The target is FliS, a flagellar export chaperone from Enterococcus italicus.

Target sequence: MNYQNAQANYLANQILSASPNRLIELLFENAIKQTKLAEMAVEKQDILAIHTHLIKAQKIVSELQQSLNPEVNPELTNDLEALYEFIYQKLVTANINKESKSIQEAQKLLMELLETWQTIMVQQ

The binder is a nanobody (VHH), with this starting sequence: QVQLVESGGGLVQPGGSLRLSCAASGFTSNLYLMSWVRQAPGEGFEWVSSIFDDFARLDGDSAKGRFTTSRDDAKNTLYLQMSNLQPEDTGVYYCATQAVRFLSVSEVSWGQGTQVTVSS

Co-folded model of the target and the binder:
Amino acid sequence: MNYQNAQANYLANQILSASPNRLIELLFENAIKQTKLAEMAVEKQDILAIHTHLIKAQKIVSELQQSLNPEVNPELTNDLEALYEFIYQKLVTANINKESKSIQEAQKLLMELLETWQTIMVQQ
Amino acid sequence: QVQLVESGGGLVQPGGSLRLSCAASGFTSNLYLMSWVRQAPGEGFEWVSSIFDDFARLDGDSAKGRFTTSRDDAKNTLYLQMSNLQPEDTGVYYCATQAVRFLSVSEVSWGQGTQVTVSS
């Protein structure tokens, strides 16, 4: 009944609690992967592939941006919001111009965010 | 409120296949992690897999190589394709979901489970 459901829910929460952090890490990793694939597509002048990979990267960055919780450390959340918006706009610019420099700028920032996230997870 | 309804369980012979489904409703965004968790008779819960989207999926040891987790965001439906099923896979399979939020713990919602029985 309610007590058994509460115990099961508590145990499941413990089992599942690490998965969201690892999934956010995977989102960073896959956004970076999409930017690398987009760079390769620019070198090949494959316009459709450039678009496909940059749209996927934009989707991932938007998901990261929407995952922010302003109730937890509002100052950090505001800084991350601005950073994600900057990255998103670099990906949009790269897609409009079909060029590598904006991709590389977005990629560098995503790599720095991944490293920071990995540091946070170790400290937990 | 988030509600989850599992289906697709049943009786299957060893080596057989089943596809489990979990229909979700009440999501307010696309930011939900969906998971499969199973419980064998008389045992505790075992995490099977979790998926957020096409880019973020984690499989437990029991799922690797035999089970494929996927998700149809348009239908808010989670799937578990199970192959080469063995008697050890017998149990109740639960769908669970939680919001993915930066640096916070989210409450988990559970379905009622669907029974999978692997027997000769």

The site on FliS is mostly helical. It includes the hydrophobic residues Leu16, Pro20, Leu23, Ile24, Leu27, Ile60 and Trp117, along with polar and charged ones such as Arg22, Asn30, Lys59, Glu63, Ser67 and, in a loop, Asn69. Residues are numbered sequentially along each chain, not by an antibody scheme. All structures and binding effects here are predictions, and none has been measured. Each trial edits the baseline, the best binder so far.

Q: How does editing Phe55 to Ser alter the way the binder recognises the target?

A: Predicted recognition worsens. In CDR2, Phe55 rests against target Asn30, Lys56 and Ile60, and its backbone hydrogen-bonds to Asn30. The serine variant cannot be placed reliably on FliS, plausibly because so small a side chain cannot replace the ring's packing.

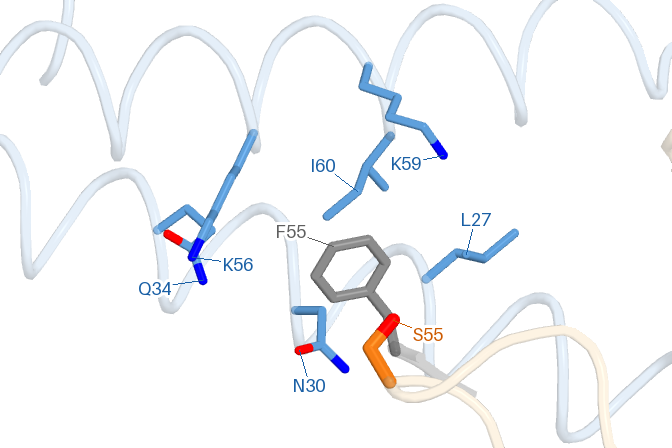
Phe55 to Ser, with the old side chain in gray, the new one in orange, and target residues including Asn30, Lys56 and Ile60 in blue. Dashes in these pictures mark polar contacts in a single prediction; the text goes by what most predictions agree on, which may be fewer bonds.

Q: Is the Gln98 to Leu variant expected to bind less well than the baseline?

A: Yes, weaker binding is predicted. Gln98, in CDR3, only grazes target Leu16 and Pro20. Leucine might seem to suit those nonpolar neighbours, but the variant has no dependable binding position, and the contacts do not explain why.

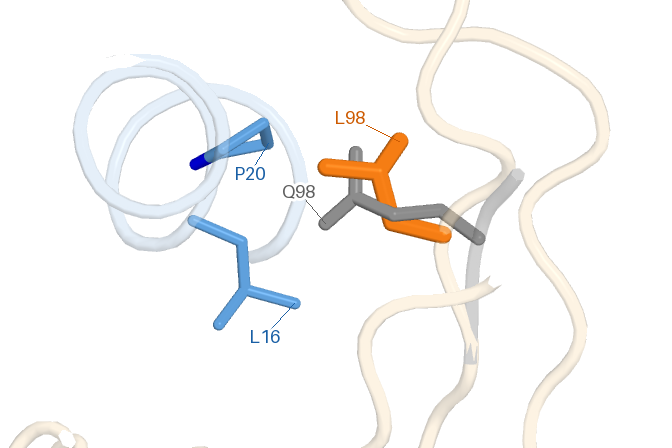
Gln98 to Leu, overlaid on the baseline's pose beside target Leu16 and Pro20.

Q: Is binding enhanced by Ser104 to Arg?

A: No, it is predicted to diminish. This CDR3 serine hydrogen-bonds to target Asn69, and with arginine the modelled complex becomes uncertain. A long, charged side chain may be unable to reproduce the short hydroxyl's bond.

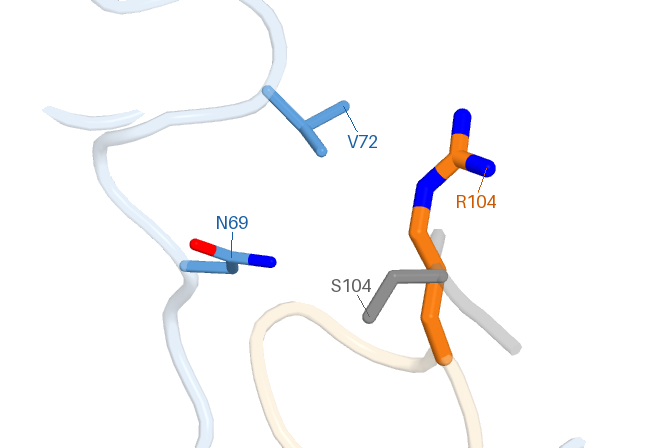
Ser104 to Arg, overlaid on the baseline's pose near target Asn69 and Val72.

Q: Suppose Gln98 to Asn is introduced. What happens to binding?

A: Little change is predicted, and the baseline stays. The shorter amide still brushes target Leu16 but no longer reaches Pro20, with which binder Leu33 also loses contact. Since asparagine is tolerated and leucine is not, polarity may matter more than reach at this position.

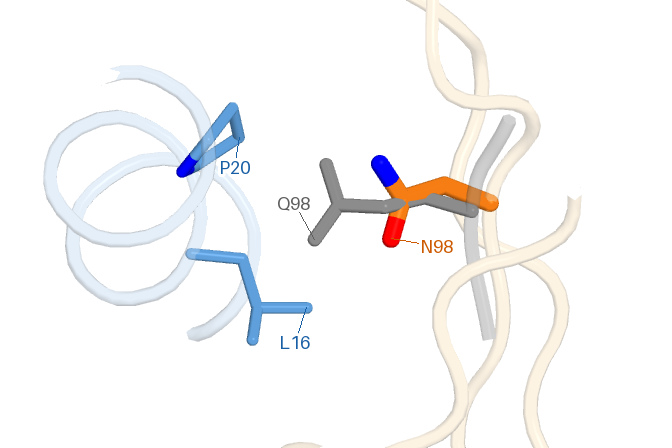
Gln98 to Asn, with target Leu16 and Pro20.

Q: In which direction do Gln98 to Leu and Arg101 to His together push binding?

A: Downward, in the prediction. Both CDR3 residues touch FliS only lightly, Gln98 at target Leu16 and Pro20, and Arg101 at target Ser67 and Asn69. No trustworthy complex emerges for the pair. The leucine edit is already unfavourable alone, so histidine's own effect is unknown.

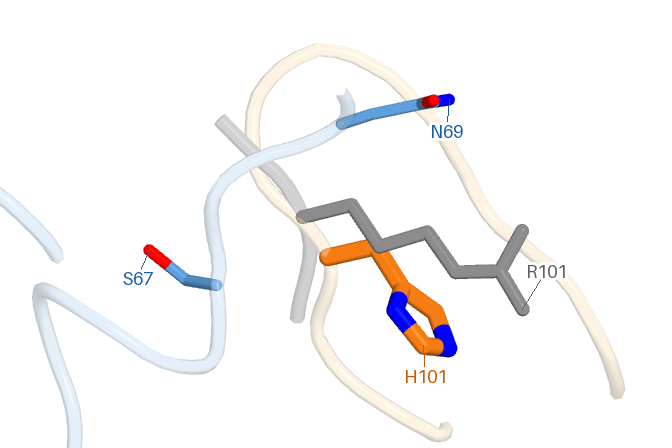
Arg101 to His, with target Ser67 and Asn69.

Q: Are Asp53 to Gly and Leu58 to His, made together, likely to harm binding?

A: Yes, severe harm is predicted. In CDR2, Asp53 lies near the like charge of target Glu63, while Leu58 leans on target Ser19, Arg22 and Leu26. The variant's placement is uncertain. Glycine may loosen the loop, or histidine may fit poorly where leucine sits, but the two effects cannot be separated.

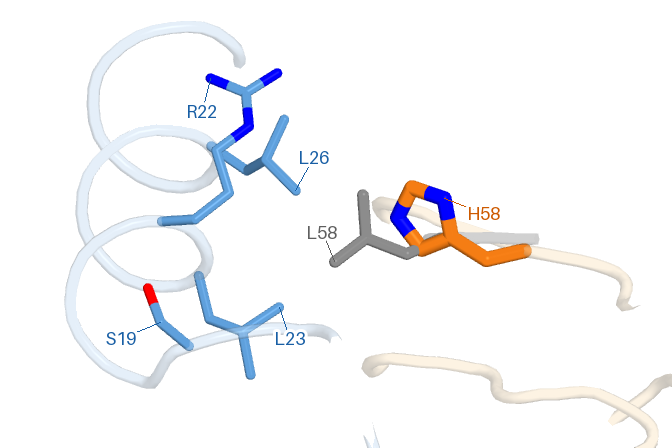
Leu58 to His, with target Ser19, Arg22, Leu23 and Leu26.

Q: How does Phe52 to Met alter recognition of the target?

A: Predicted recognition improves, and the edit joins the baseline. The CDR2 ring contacts target Leu23, Leu27 and Glu63, and methionine keeps the leucine contacts. Binder Asp53 gains a salt bridge to target Lys59, while binder Val108 trades target Asn13 for Ala12. A flexible hydrophobic chain may let the loop settle more favourably than a rigid ring does.

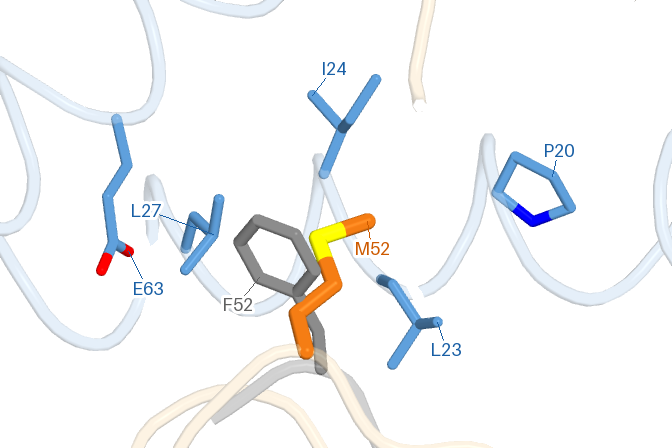
Phe52 to Met, with target residues including Leu23, Leu27 and Glu63.

Q: Is weaker binding predicted for Leu31 to Gln?

A: Yes, weaker binding is expected. Leu31, in CDR1, lies against target Glu63. Glutamine keeps that contact and adds packing and a hydrogen bond with target Gln66, so the contacts alone do not explain the loss. Perhaps the bond fails to repay the cost of taking an amide out of water.

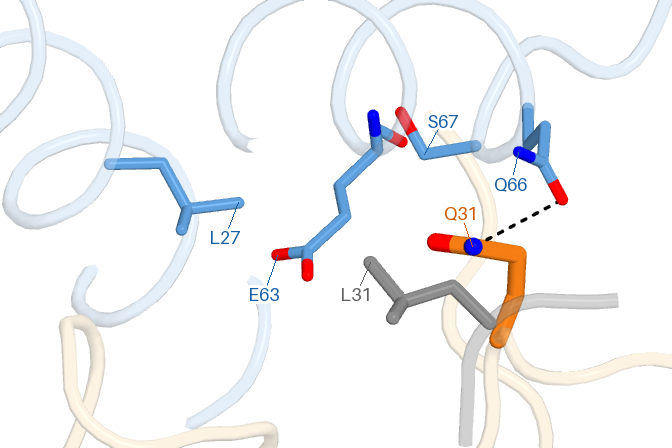
Leu31 to Gln, with target Leu27, Glu63, Gln66 and Ser67.

Q: Does Val100 to Asn enhance binding?

A: No, predicted binding is greatly diminished. Val100, in CDR3, sits against target Ile24, and the asparagine variant finds no convincing arrangement on FliS. The two side chains are similar in size, which suggests that the trouble is a polar group facing a hydrophobic surface.

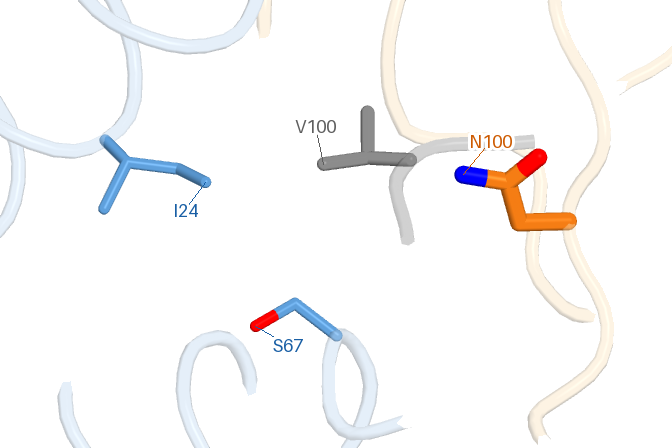
Val100 to Asn, overlaid on the baseline's pose near target Ile24 and Ser67.

Q: Suppose the binder carries Ser106 to Thr. What becomes of its binding?

A: Computed binding hardly changes, and the edit is not kept. Neither side chain makes lasting contact with FliS from this CDR3 position. Binder Asp73 comes near the like charge of target Glu63, with no evident net cost.

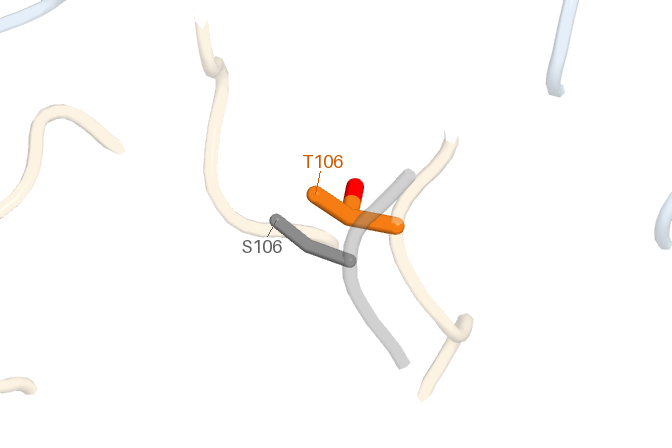
Ser106 to Thr, with no target residue close enough to be drawn.

Q: Which way do Leu33 to Ile and Val100 to Phe together push binding?

A: Upward, by prediction, and both enter the baseline. In CDR1, isoleucine keeps leucine's contacts with target Pro20 and Leu23. Phe100 retains valine's contact with target Ile24 and extends to Leu27 and Ser67. Fuller coverage of the hydrophobic surface is a plausible reason, though neither edit is tested alone.

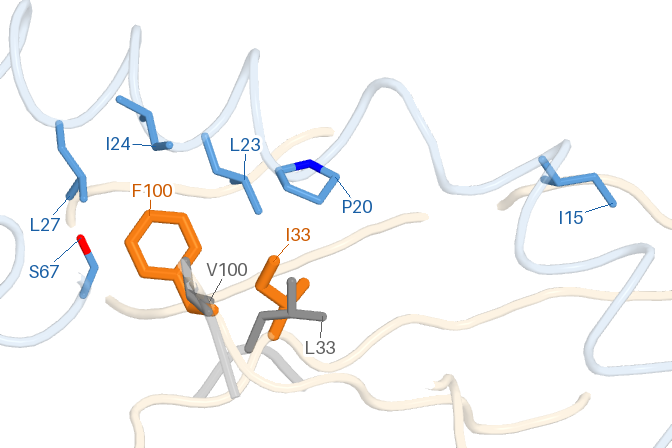
Val100 to Phe and Leu33 to Ile, with target residues including Pro20, Leu23, Ile24, Leu27 and Ser67.

Q: Is combining Leu31 to Ile with Asp53 to Lys likely to be harmful?

A: Yes, a large loss is predicted. Ile31 keeps target Glu63 but exchanges Gln66 for Leu64 and Ser67. Lys53 forms a salt bridge with target Glu63, replacing aspartate's bridge to target Lys59. Nearby, binder Phe55 loses target Lys56 and gains Leu27, which binder Ala56 no longer touches. The charge reversal looks attractive locally, but the pair may disturb how CDR2 sits.

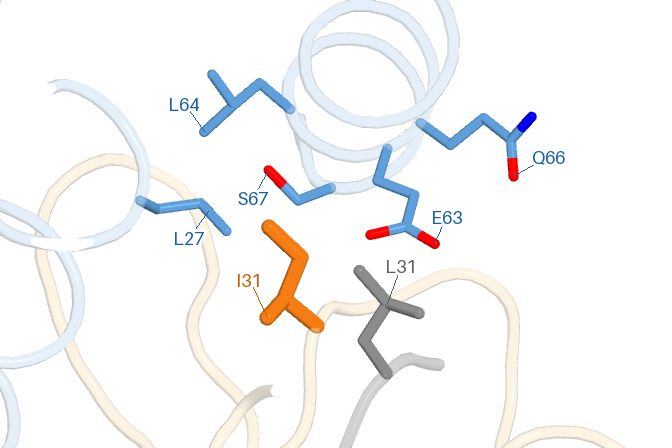
Leu31 to Ile, with target residues including Glu63, Leu64, Gln66 and Ser67.

Q: What does Phe55 to Leu do to recognition of the target?

A: Modelled recognition worsens. Leucine preserves the backbone hydrogen bond to target Asn30 and the contact with Ile60, but loses the ring's packing against Asn30 and Lys56. Taken with the serine trial, this suggests that the position needs a broad side chain as well as a hydrophobic one.

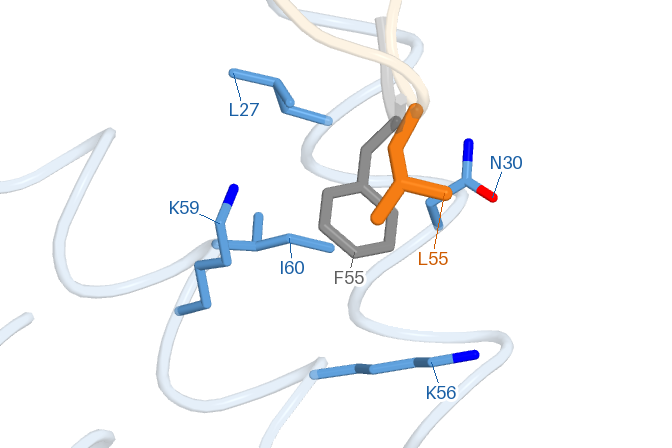
Phe55 to Leu, with target residues including Asn30, Lys56 and Ile60.

Q: Would the Ala56 to Ile variant be expected to bind less well than the baseline?

A: Yes, much weaker binding is expected. Ala56, in CDR2, tucks against target Leu23 and Leu27. Isoleucine meets Leu27 and Asn30 instead, and binder Phe55 loses both its hydrogen bond and its packing with Asn30. The added bulk seems to displace that neighbour.

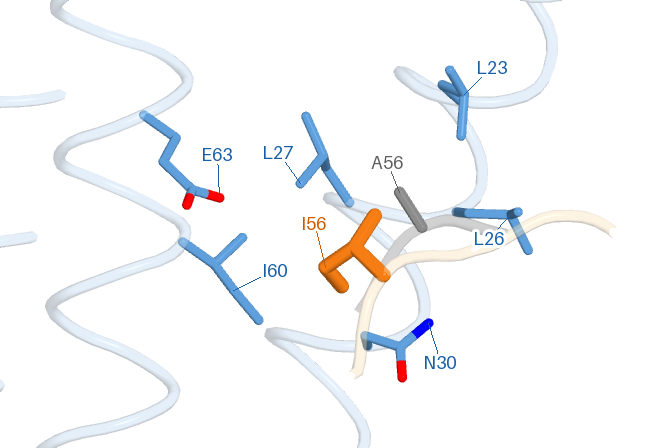
Ala56 to Ile, with target residues including Leu23, Leu27 and Asn30.

Q: Is binding enhanced in the Ser106 to Phe variant?

A: No, computed binding is diminished. Like serine, the ring has no stable contact with FliS. Elsewhere, binder Val108 gains contact with target Asn9, but the salt bridge from binder Asp53 to target Lys59 disappears. The effect may be indirect, and the local contacts do not explain it.

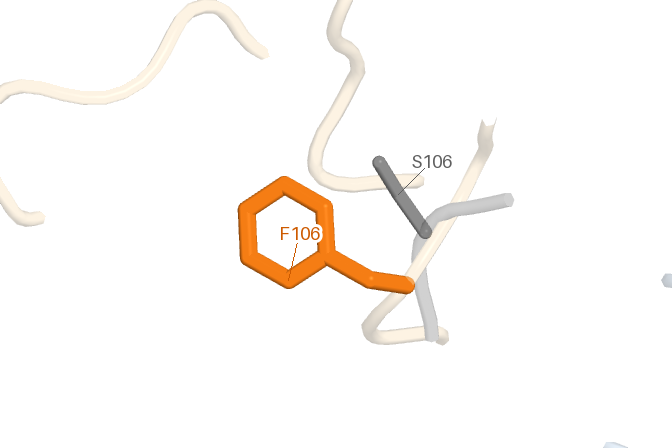
Ser106 to Phe, with no target residue near enough to show.

Q: Suppose Leu31 to Asn and Asp53 to Gly are introduced together. What happens to binding?

A: It is predicted to weaken sharply. Asn31 stays against target Gln66 and hydrogen-bonds to its backbone, but gives up leucine's packing with Glu63. Gly53 avoids the repulsion from target Glu63 yet forfeits the salt bridge to Lys59. Either edit could be responsible, although every variant lacking Asp53 fares much worse.

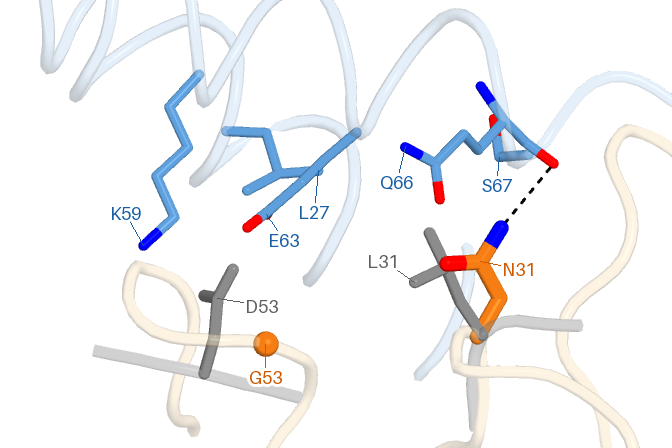
Leu31 to Asn and Asp53 to Gly, with target residues including Lys59, Glu63 and Gln66.

Q: In which direction does Leu58 to Glu push binding?

A: Predicted binding stays about where it is, so leucine remains. Leu58 contacts target Ser19, Arg22, Leu23 and Leu26. Glutamate keeps only Arg22, but forms a salt bridge with it. The new charge pair appears roughly to offset the lost packing.

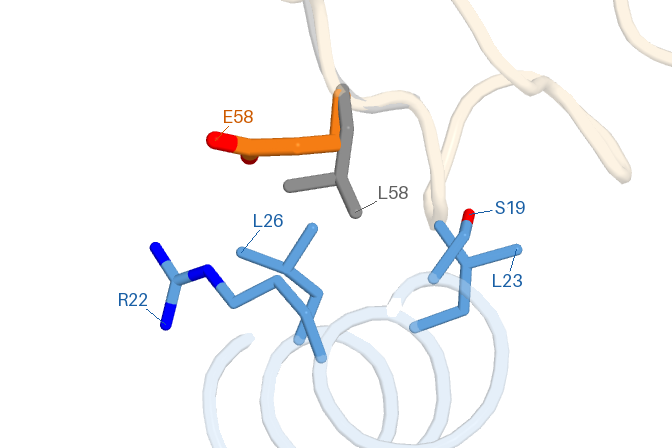
Leu58 to Glu, with target Ser19, Arg22, Leu23 and Leu26.

Q: Is Arg101 to Leu likely to be harmful to binding?

A: No, it is predicted to be beneficial, and it is kept. Arg101 rests against target Asn69, whereas leucine only skims Ser67 and Asn69. The gains appear elsewhere: binder Phe45, in the framework, meets target Ala8 and Ala12, and binder Val108 regains target Asn13. Leucine may help indirectly, by changing how the nanobody seats itself.

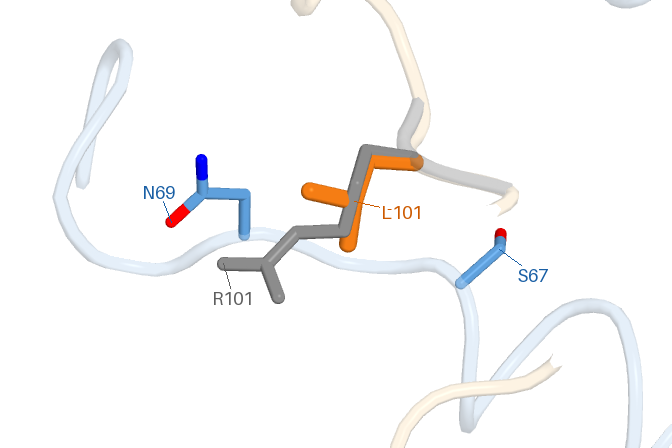
Arg101 to Leu, with target Ser67 and Asn69.

The best design overall carries Leu33 to Ile, Phe52 to Met, Val100 to Phe and Arg101 to Leu. It is predicted to bind far better than the starting nanobody, and its interface is modelled with confidence.

Final sequence: QVQLVESGGGLVQPGGSLRLSCAASGFTSNLYIMSWVRQAPGEGFEWVSSIMDDFARLDGDSAKGRFTTSRDDAKNTLYLQMSNLQPEDTGVYYCATQAFLFLSVSEVSWGQGTQVTVSS

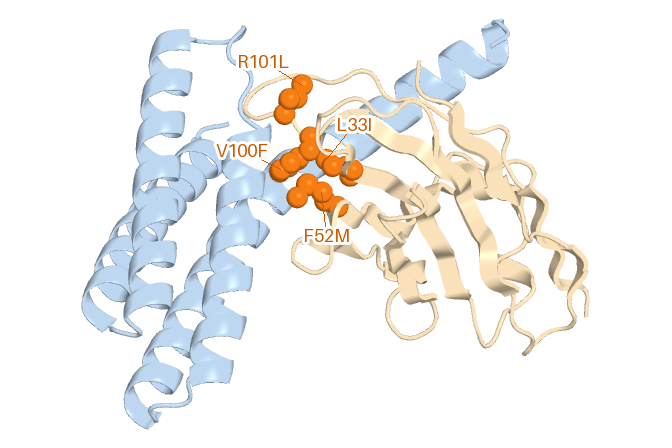
The whole final complex, with the target in pale blue, the binder in pale orange, and the side chains that differ from the start as orange spheres.

The predictions favour a binder that covers target Pro20, Leu23, Ile24 and Leu27 with hydrophobic side chains of suitable size. On the binder, that means an aliphatic residue at 33, flexible methionine at 52, small alanine at 56 and a nonpolar residue at 100, with phenylalanine doing best in company with Ile33. Around these, they favour Leu31, an aromatic ring at 55, Asp53 within reach of target Lys59, and leucine over arginine at 101. Binder position 58 accepts leucine or glutamate beside target Arg22, while 98 suits an amide and 106 a small hydroxyl side chain.

Other contacts are present in both the starting and final designs. Binder Phe102 pairs its backbone with target Ser67 and, with binder Leu103, lies against target Trp117. Binder Ser104 hydrogen-bonds to target Asn69, and framework residues Phe45, Trp47 and Trp110 meet the target's N-terminal helical stretch.

The predictions argue against a smaller side chain at binder position 55, bulk at 56, 104 or 106, leucine at 98, and polar amides at 31 or 100. Replacing Asp53 also looks risky, though it is only tried alongside other edits. An added hydrogen bond or salt bridge is not enough by itself, and should be weighed against the packing it may cost.